Biochemist: The target is a DUF596 domain-containing protein from Enterobacterales, possibly just one domain of it: MISELSEKEYKELADAAEGQTLDAILCYAVPDPCPPGFTFSERRELFFWVLKRLLNDGRIRLAKHGKFLEGSVEEQVELFRRAFPLTEPEMEDGIWFFDEACPGGAVWVLKDGSLEWT

The starting binder is an antibody Fv: VH: EVQLVQSGAEVKKPGSSVKVSCKASGGNFRLLYASWVRQAPGQGLEWMGGIDTEYGTTNYAQKFQGRVTITADESTSTAYMELSSLRSEDTAVYYCARGLGPKPPGIYSWGQGTLVTVSS VL: NFMLTQPHSVSESPGKTVTISCTRSSGNYNLYEMYWYQQRPGSAPTTVIYRAINRKSGVPDRFSGSIDSSSNSASLTISGLKTEDEADYYCQSYDKSLNYIVFGGGTKLTVL

A model of the two together, with the target as the first chain:
Amino acid sequence: MISELSEKEYKELADAAEGQTLDAILCYAVPDPCPPGFTFSERRELFFWVLKRLLNDGRIRLAKHGKFLEGSVEEQVELFRRAFPLTEPEMEDGIWFFDEACPGGAVWVLKDGSLEWT
Amino acid sequence: EVQLVQSGAEVKKPGSSVKVSCKASGGNFRLLYASWVRQAPGQGLEWMGGIDTEYGTTNYAQKFQGRVTITADESTSTAYMELSSLRSEDTAVYYCARGLGPKPPGIYSWGQGTLVTVSS
Amino acid sequence: NFMLTQPHSVSESPGKTVTISCTRSSGNYNLYEMYWYQQRPGSAPTTVIYRAINRKSGVPDRFSGSIDSSSNSASLTISGLKTEDEADYYCQSYDKSLNYIVFGGGTKLTVL
């Protein structure tokens, strides 16, 4: 079962998603090459792994209604895990990230330390 | 799936204005970021501009700056595009379009199109 | 301030595979912000691929998107071609500095 990306894949994803809303991370959470039989459940697990990495690396923070989420990285990722749809149709191709059920949105921490709100 | 339903076809004289509406219907959904794209007969797609419906911030393609006005009414989930000083070259099908979220990088849903004919 | 270049037309037989290229002329860009639209004659465009590689719900899996950083391009690939795939195909990217959506010129696909 695929649950992580390589360091090369992670760096490429992080650079591609910088400045964008969280749905971009889910869209790019695919191994390269994508193996046959790659499932939505595996894509979910890659999303959580990437989210945790981005938070730990200080590339992003999470916010809702203009306020940063509280708690440890592990606690914030768990909020997403509990709320995240279990099936692909429930994601509505990523529209779910803009629904009230989503715990938060990305705030990117750029190299100069400035914040890019999404 | 949410549907984008546009107002009906219009025939206009040169020098006049046209205002096209686009209403989101079906489902429980906001416009988020609405774009307007036109297509002249036999031609490709041309982006005219868009609006961030939460903040009302507009952005217009340089070609249309000064002639186009894009607005939105969140209470009715409706976007509008008004094009003034019409010329025969403005004869086209006008599409409303919506992205996945509040940013403009691309289009997820398209309206059915509104034919605007400008003839003397 | 960039252009997207597509071939004007492509043709191929039913059951075969076609690839439509979309090349960005210049600038700092994110190839993952490429979109593909299908427009059948007399119809509104429909979204086929969003964010370079993702199929919109309901699009057959014989449609796929890819990027090639070395050639500054994205591609739409259609395998197992069917006569119903005959349409115009547009790529689209985003100019972040101007906040503009930019379309390619379109590619007419003929299935013979």

Where does it sit?

Structural biologist: Across helices and loops, including a stretch from Glu12 to Tyr28 and a patch around Asp93, Ile95 and Phe98. Target residues have no prefix; H: and L: mark the binder's heavy and light chains, each numbered sequentially. All structures and binding outcomes here are computed, not measured.

Biochemist: What happens with H:Asn28 to Arg and H:Pro105 to Leu?

Structural biologist: Neither original residue has a steady target contact. Predicted binding is reduced. The arginine forms salt bridges with Glu92 and Asp99 and the leucine grazes Q20's side of the site, while L:Tyr50 loses a hydrogen bond to Asp93. These contacts don't clearly explain the decline, and the start remains the running best.

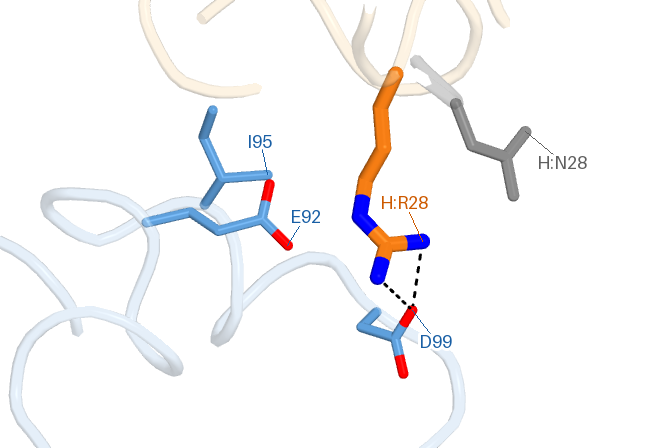
H:Asn28 to Arg near Glu92, Ile95 and Asp99, with the old binder overlaid on the new pose, the old side chain gray, the new one orange and target residues blue. Each close-up shows one of several predicted models, with close polar atoms joined by dashes; the text goes by what most predictions agree on, which may be fewer bonds.

Biochemist: And L:Tyr32 to Ile with L:Glu33 to Asn?

Structural biologist: The tyrosine hydrogen-bonds to Glu12 and lies against Ala16 and Tyr28; the glutamate hydrogen-bonds to Gln20. Predicted affinity falls. Asparagine keeps the Gln20 bond and isoleucine touches Ala24 and Tyr28, but the Glu12 bond is gone, so the tyrosine's reach and hydroxyl may matter.

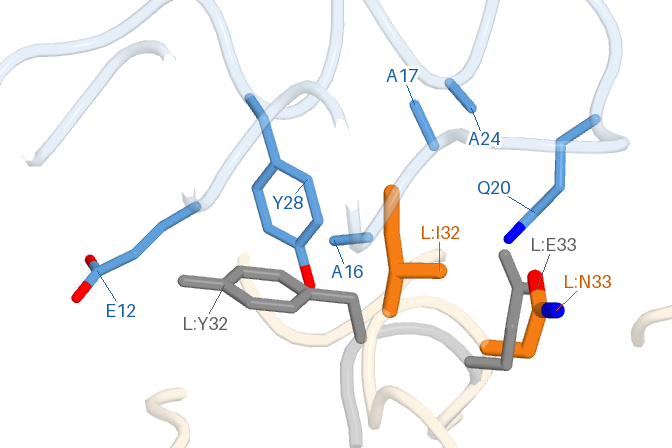
L:Tyr32 to Ile and L:Glu33 to Asn, with Glu12, Ala16, Gln20 and Tyr28.

Biochemist: What about H:Phe29 to Val and L:Asn54 to Trp?

Structural biologist: The phenylalanine has no lasting contact, and the asparagine hydrogen-bonds to the Cys27 backbone. Predicted binding is essentially unchanged, so neither is kept. Tryptophan preserves that bond and reaches Val30 and Arg43, perhaps offsetting the hydrogen bonds that L:Tyr32 and L:Arg51 lose.

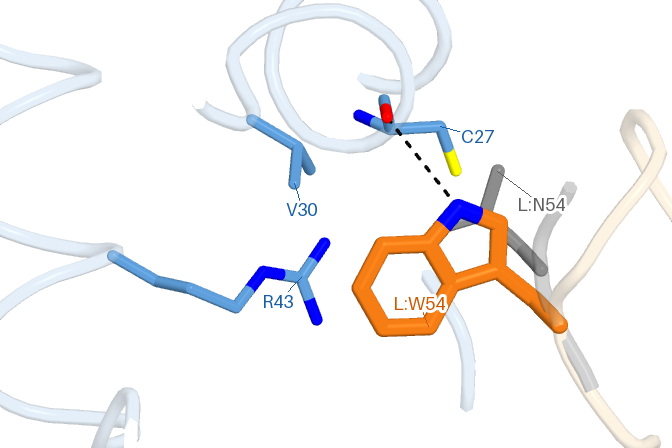
L:Asn54 to Trp beside Cys27, Val30 and Arg43.

Biochemist: H:Lys103 to Tyr with L:Arg51 to His?

Structural biologist: The lysine rests on Thr118. The arginine pairs with Asp23, hydrogen-bonds to Gln20 and touches Ala24, Cys27 and Tyr28. Predicted affinity stays about level, and the running best stands. Histidine keeps those partners, with a hydrogen bond replacing the salt bridge, while tyrosine adds the Gly19 backbone and Thr21. The new contacts seem roughly equivalent to the old.

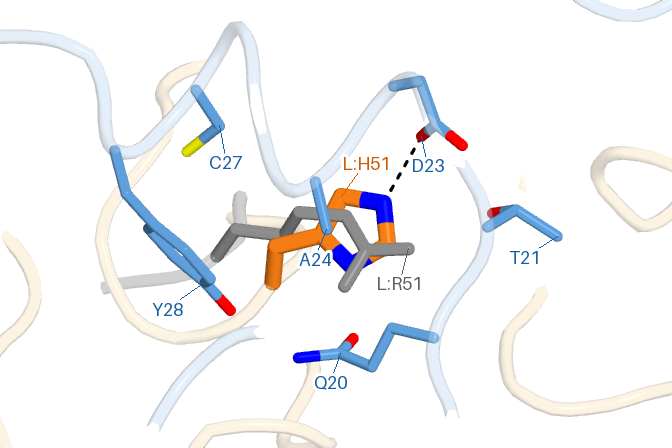
L:Arg51 to His among Gln20, Asp23, Ala24, Cys27 and Tyr28.

Biochemist: How about H:Arg98 to Thr and H:Gly101 to Ser?

Structural biologist: The originals only brush Ile95 and Phe98, respectively. The pair is predicted to destabilize the complex. Serine settles against Phe98, but threonine makes no steady contact, and the pose shifts, costing L:Tyr32 and L:Arg51 a hydrogen bond each. Possibly the arginine helps position the loop.

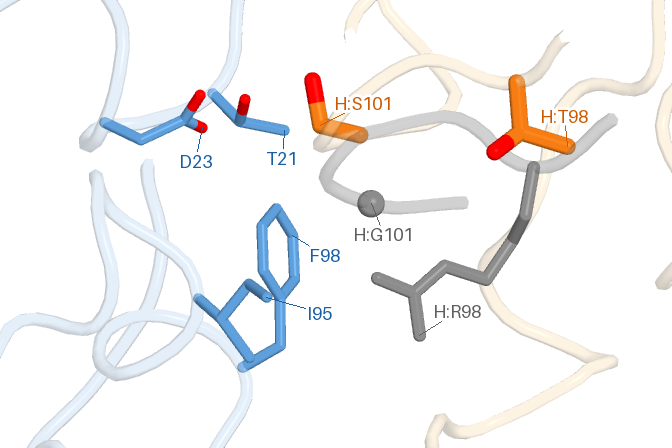
H:Arg98 to Thr and H:Gly101 to Ser, with Thr21, Asp23, Ile95 and Phe98.

Biochemist: And H:Leu100 to Tyr with H:Pro104 to Asn?

Structural biologist: The leucine skims Asp23, Asp93, Ile95 and Phe98; the proline has no steady partner. Predicted binding is improved, making this candidate the running best. Tyrosine packs against Ile95 and Phe98, and asparagine hydrogen-bonds to Asp23. Fuller hydrophobic contact, the new polar bond or both may outweigh a few contacts lost elsewhere.

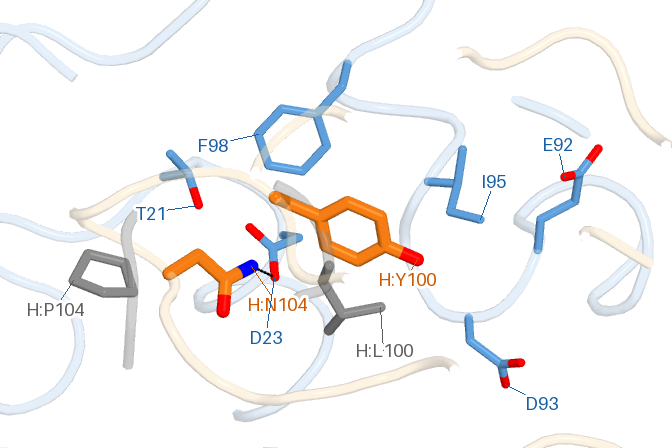
H:Leu100 to Tyr and H:Pro104 to Asn, with Asp23, Ile95 and Phe98.

Biochemist: What does H:Asn28 to Arg do alongside H:Leu32 to Trp?

Structural biologist: The asparagine is still unengaged, and the leucine touches Phe98. Predicted affinity rises, and both substitutions carry forward. Arginine again bridges to Glu92 and Asp99, while tryptophan covers Ile95 and Phe98, which H:Tyr100 gives up. A positive charge plausibly suits that acidic pair, but the first candidate shows that it doesn't guarantee a gain.

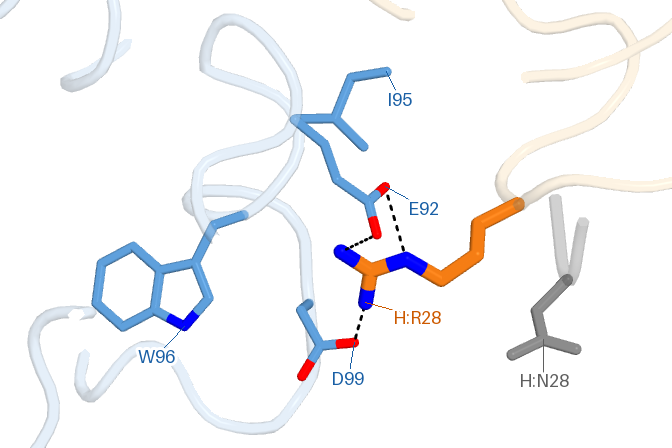
H:Asn28 to Arg near Glu92, Ile95, Trp96 and Asp99, with the old binder overlaid on the new pose.

Biochemist: Then H:Arg28 to Tyr and H:Tyr108 to Asp?

Structural biologist: The arginine holds those salt bridges, and H:Tyr108 lies against Asp93 and Ile95. This candidate is expected to be a much weaker binder. It adopts a different pose, with H:Tyr28 on Asp32 and Pro33 and the new aspartate disengaged. Removing a positive charge and adding a negative one probably suits this acidic patch poorly.

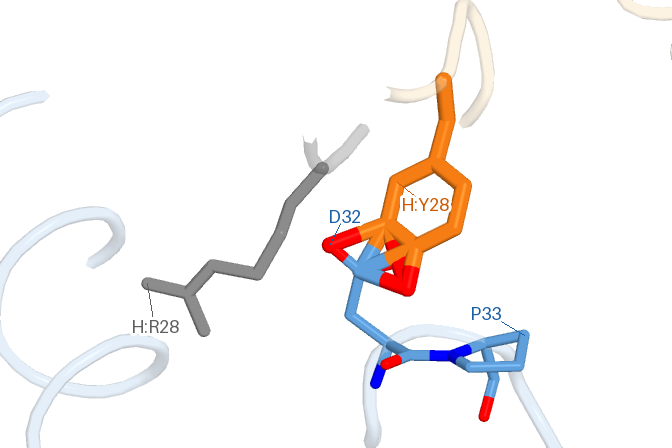
H:Arg28 to Tyr near Asp32 and Pro33, with the old binder overlaid on the new pose.

Biochemist: H:Tyr108 to Gly with L:Lys96 to Asp?

Structural biologist: The tyrosine covers Asp93 and Ile95, and the lysine forms a salt bridge with Glu116. Predicted affinity falls sharply. Neither replacement holds a contact, so lost packing, the charge reversal or both could be responsible.

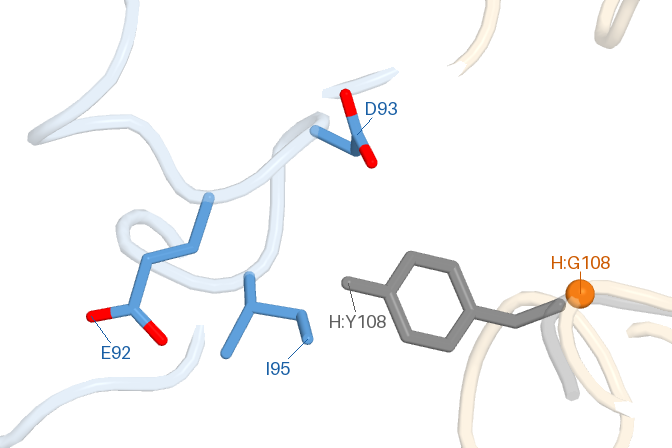
H:Tyr108 to Gly beside Glu92, Asp93 and Ile95.

Biochemist: What about L:Arg51 to Thr and L:Asn54 to Asp?

Structural biologist: The arginine pairs with Asp23 and lies along its helix; the asparagine bonds to the Cys27 backbone and Arg43. Predicted binding is greatly reduced. No reliable pose emerges, so the new contacts are unknown. A short threonine presumably cannot span the surface that arginine or histidine covers.

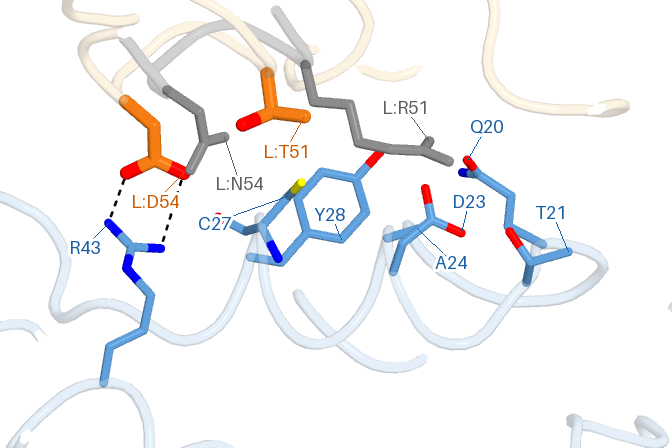
L:Arg51 to Thr and L:Asn54 to Asp, with Gln20, Asp23, Cys27, Tyr28 and Arg43.

Biochemist: And H:Gly101 to Arg with L:Ser57 to Arg?

Structural biologist: The glycine grazes Phe98, and the serine hydrogen-bonds to Asp93 through both backbone and side chain. The pair is predicted to destabilize the complex severely. H:Arg101 meets Phe98, while L:Arg57 reaches the Pro89 backbone but keeps only the backbone bond to Asp93. Added bulk or the missing hydroxyl may be the cost.

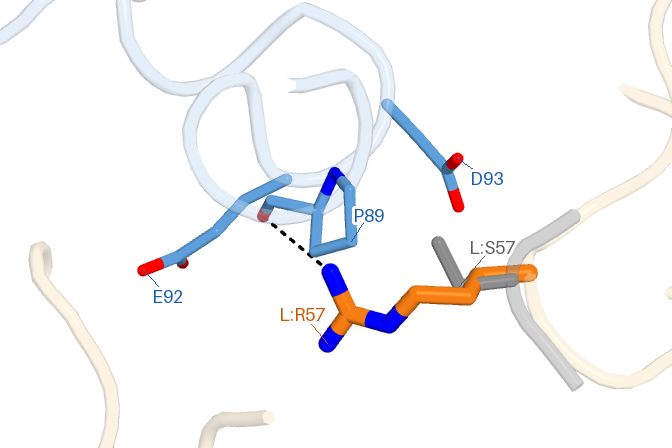
L:Ser57 to Arg near Pro89, Glu92 and Asp93.

Biochemist: How do L:Lys56 to Tyr and L:Lys96 to Gln fare?

Structural biologist: The first lysine hardly reaches Asp93; the second pairs with Glu116. Predicted affinity falls steeply. Tyrosine rests on Asp93, but glutamine only brushes Gly19, and heavy-chain packing rearranges. Both candidates that replace L:Lys96 suffer, suggesting that its salt bridge matters, though neither isolates it.

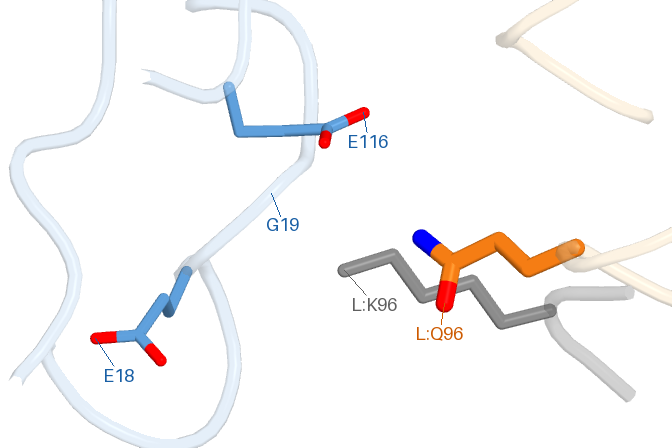
L:Lys96 to Gln near Glu18, Gly19 and Glu116.

Biochemist: L:Glu33 to Asp with L:Arg55 to Tyr?

Structural biologist: The glutamate touches Gln20 and hydrogen-bonds to Tyr28, while the arginine just skims Asp93. This candidate is expected to be a far weaker binder. Its pose is too uncertain to read, so contacts can't tell us why.

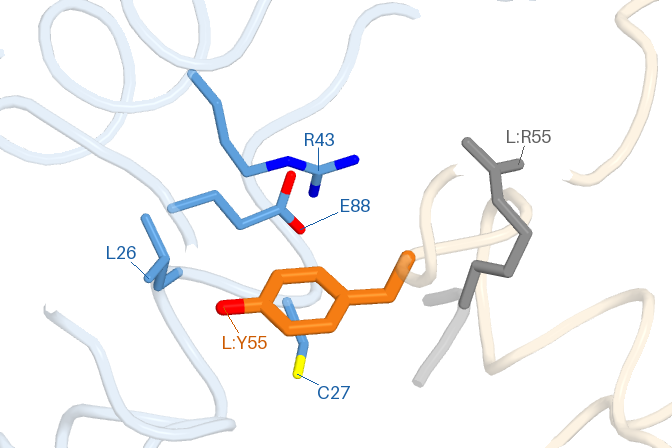
L:Arg55 to Tyr, with Leu26, Cys27, Arg43 and Glu88.

Biochemist: What about L:Asn30 to Tyr and L:Lys56 to Arg?

Structural biologist: The asparagine hydrogen-bonds to the Ala16 backbone and Tyr28; the lysine grazes Asp93. Predicted binding is strongly reduced. Arginine gains a salt bridge with Asp93, but tyrosine turns to Gln20, and H:Phe29 leaves Ile95 and Phe98. The small amide may fit beside Ala16 better than a ring does.

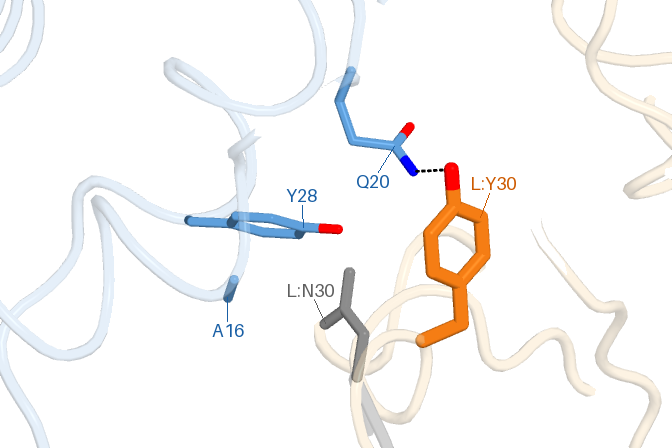
L:Asn30 to Tyr near Ala16, Gln20 and Tyr28.

Biochemist: And H:Trp32 to Leu with H:Gly101 to Ser?

Structural biologist: The tryptophan covers Ile95 and Phe98, and the glycine lightly touches Phe98. The pair is predicted to stabilize the complex and is kept. Leucine retains Ile95, serine meets Phe98, and H:Tyr100 gains Gly94, Ile95 and a bond to the Asp93 backbone. The smaller leucine may leave room for that tyrosine. Since serine also accompanied H:Thr98 in an earlier decline, its value may depend on its neighbors.

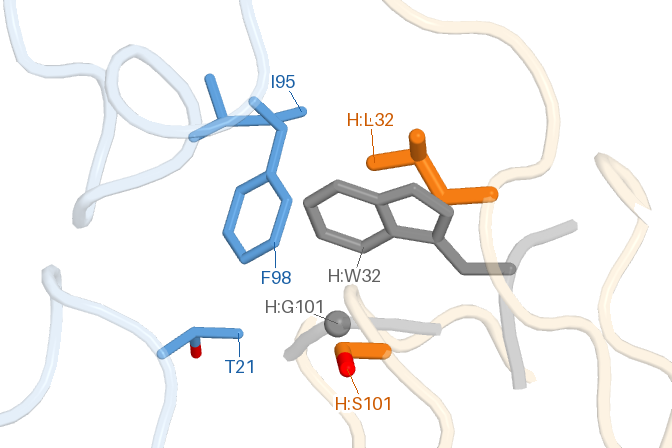
H:Trp32 to Leu and H:Gly101 to Ser, with Thr21, Ile95 and Phe98.

Biochemist: Which design is best overall?

Structural biologist: That one, which has a confidently modelled interface and is expected to be a much stronger binder than the start. It carries H:Arg28, H:Tyr100, H:Ser101 and H:Asn104, with the light chain unchanged: VH: EVQLVQSGAEVKKPGSSVKVSCKASGGRFRLLYASWVRQAPGQGLEWMGGIDTEYGTTNYAQKFQGRVTITADESTSTAYMELSSLRSEDTAVYYCARGYSPKNPGIYSWGQGTLVTVSS VL: NFMLTQPHSVSESPGKTVTISCTRSSGNYNLYEMYWYQQRPGSAPTTVIYRAINRKSGVPDRFSGSIDSSSNSASLTISGLKTEDEADYYCQSYDKSLNYIVFGGGTKLTVL

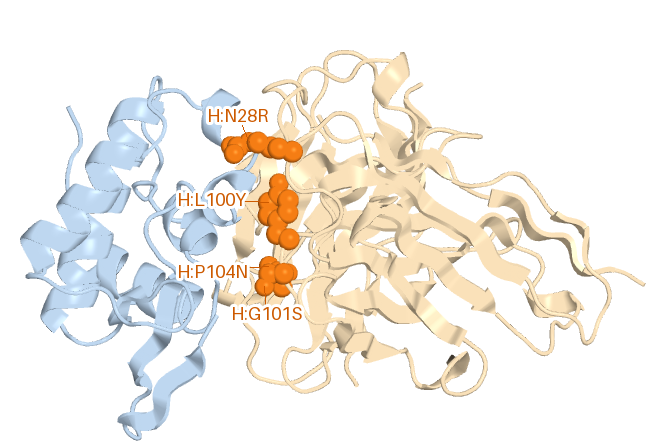
The final complex, with the target pale blue, the binder pale orange and side chains that differ from the start as orange spheres.

Biochemist: So what does this target want from a binder?

Structural biologist: The substitutions come in pairs, so individual roles are inferred. The predictions favor positive charges placed against particular acids: H:Arg28 at Glu92 and Asp99, L:Lys96 near Glu116 (though H:Lys103 makes that bridge in the final model), and L:Arg51 at Asp23, where histidine also appears tolerated. Around Ile95 and Phe98, they favor aromatic H:Tyr100 with modestly sized neighbors, H:Leu32 and H:Ser101. They also favor keeping the light chain's hydrogen bonds: L:Asn30 to Ala16, L:Tyr32 to Glu12, L:Asn54 to Cys27 and L:Ser57 to Asp93.

They argue against adding acids near the target's acidic residues, stripping the ring from H:Tyr108, or trading established contacts for bulk, even when the larger side chain is positively charged.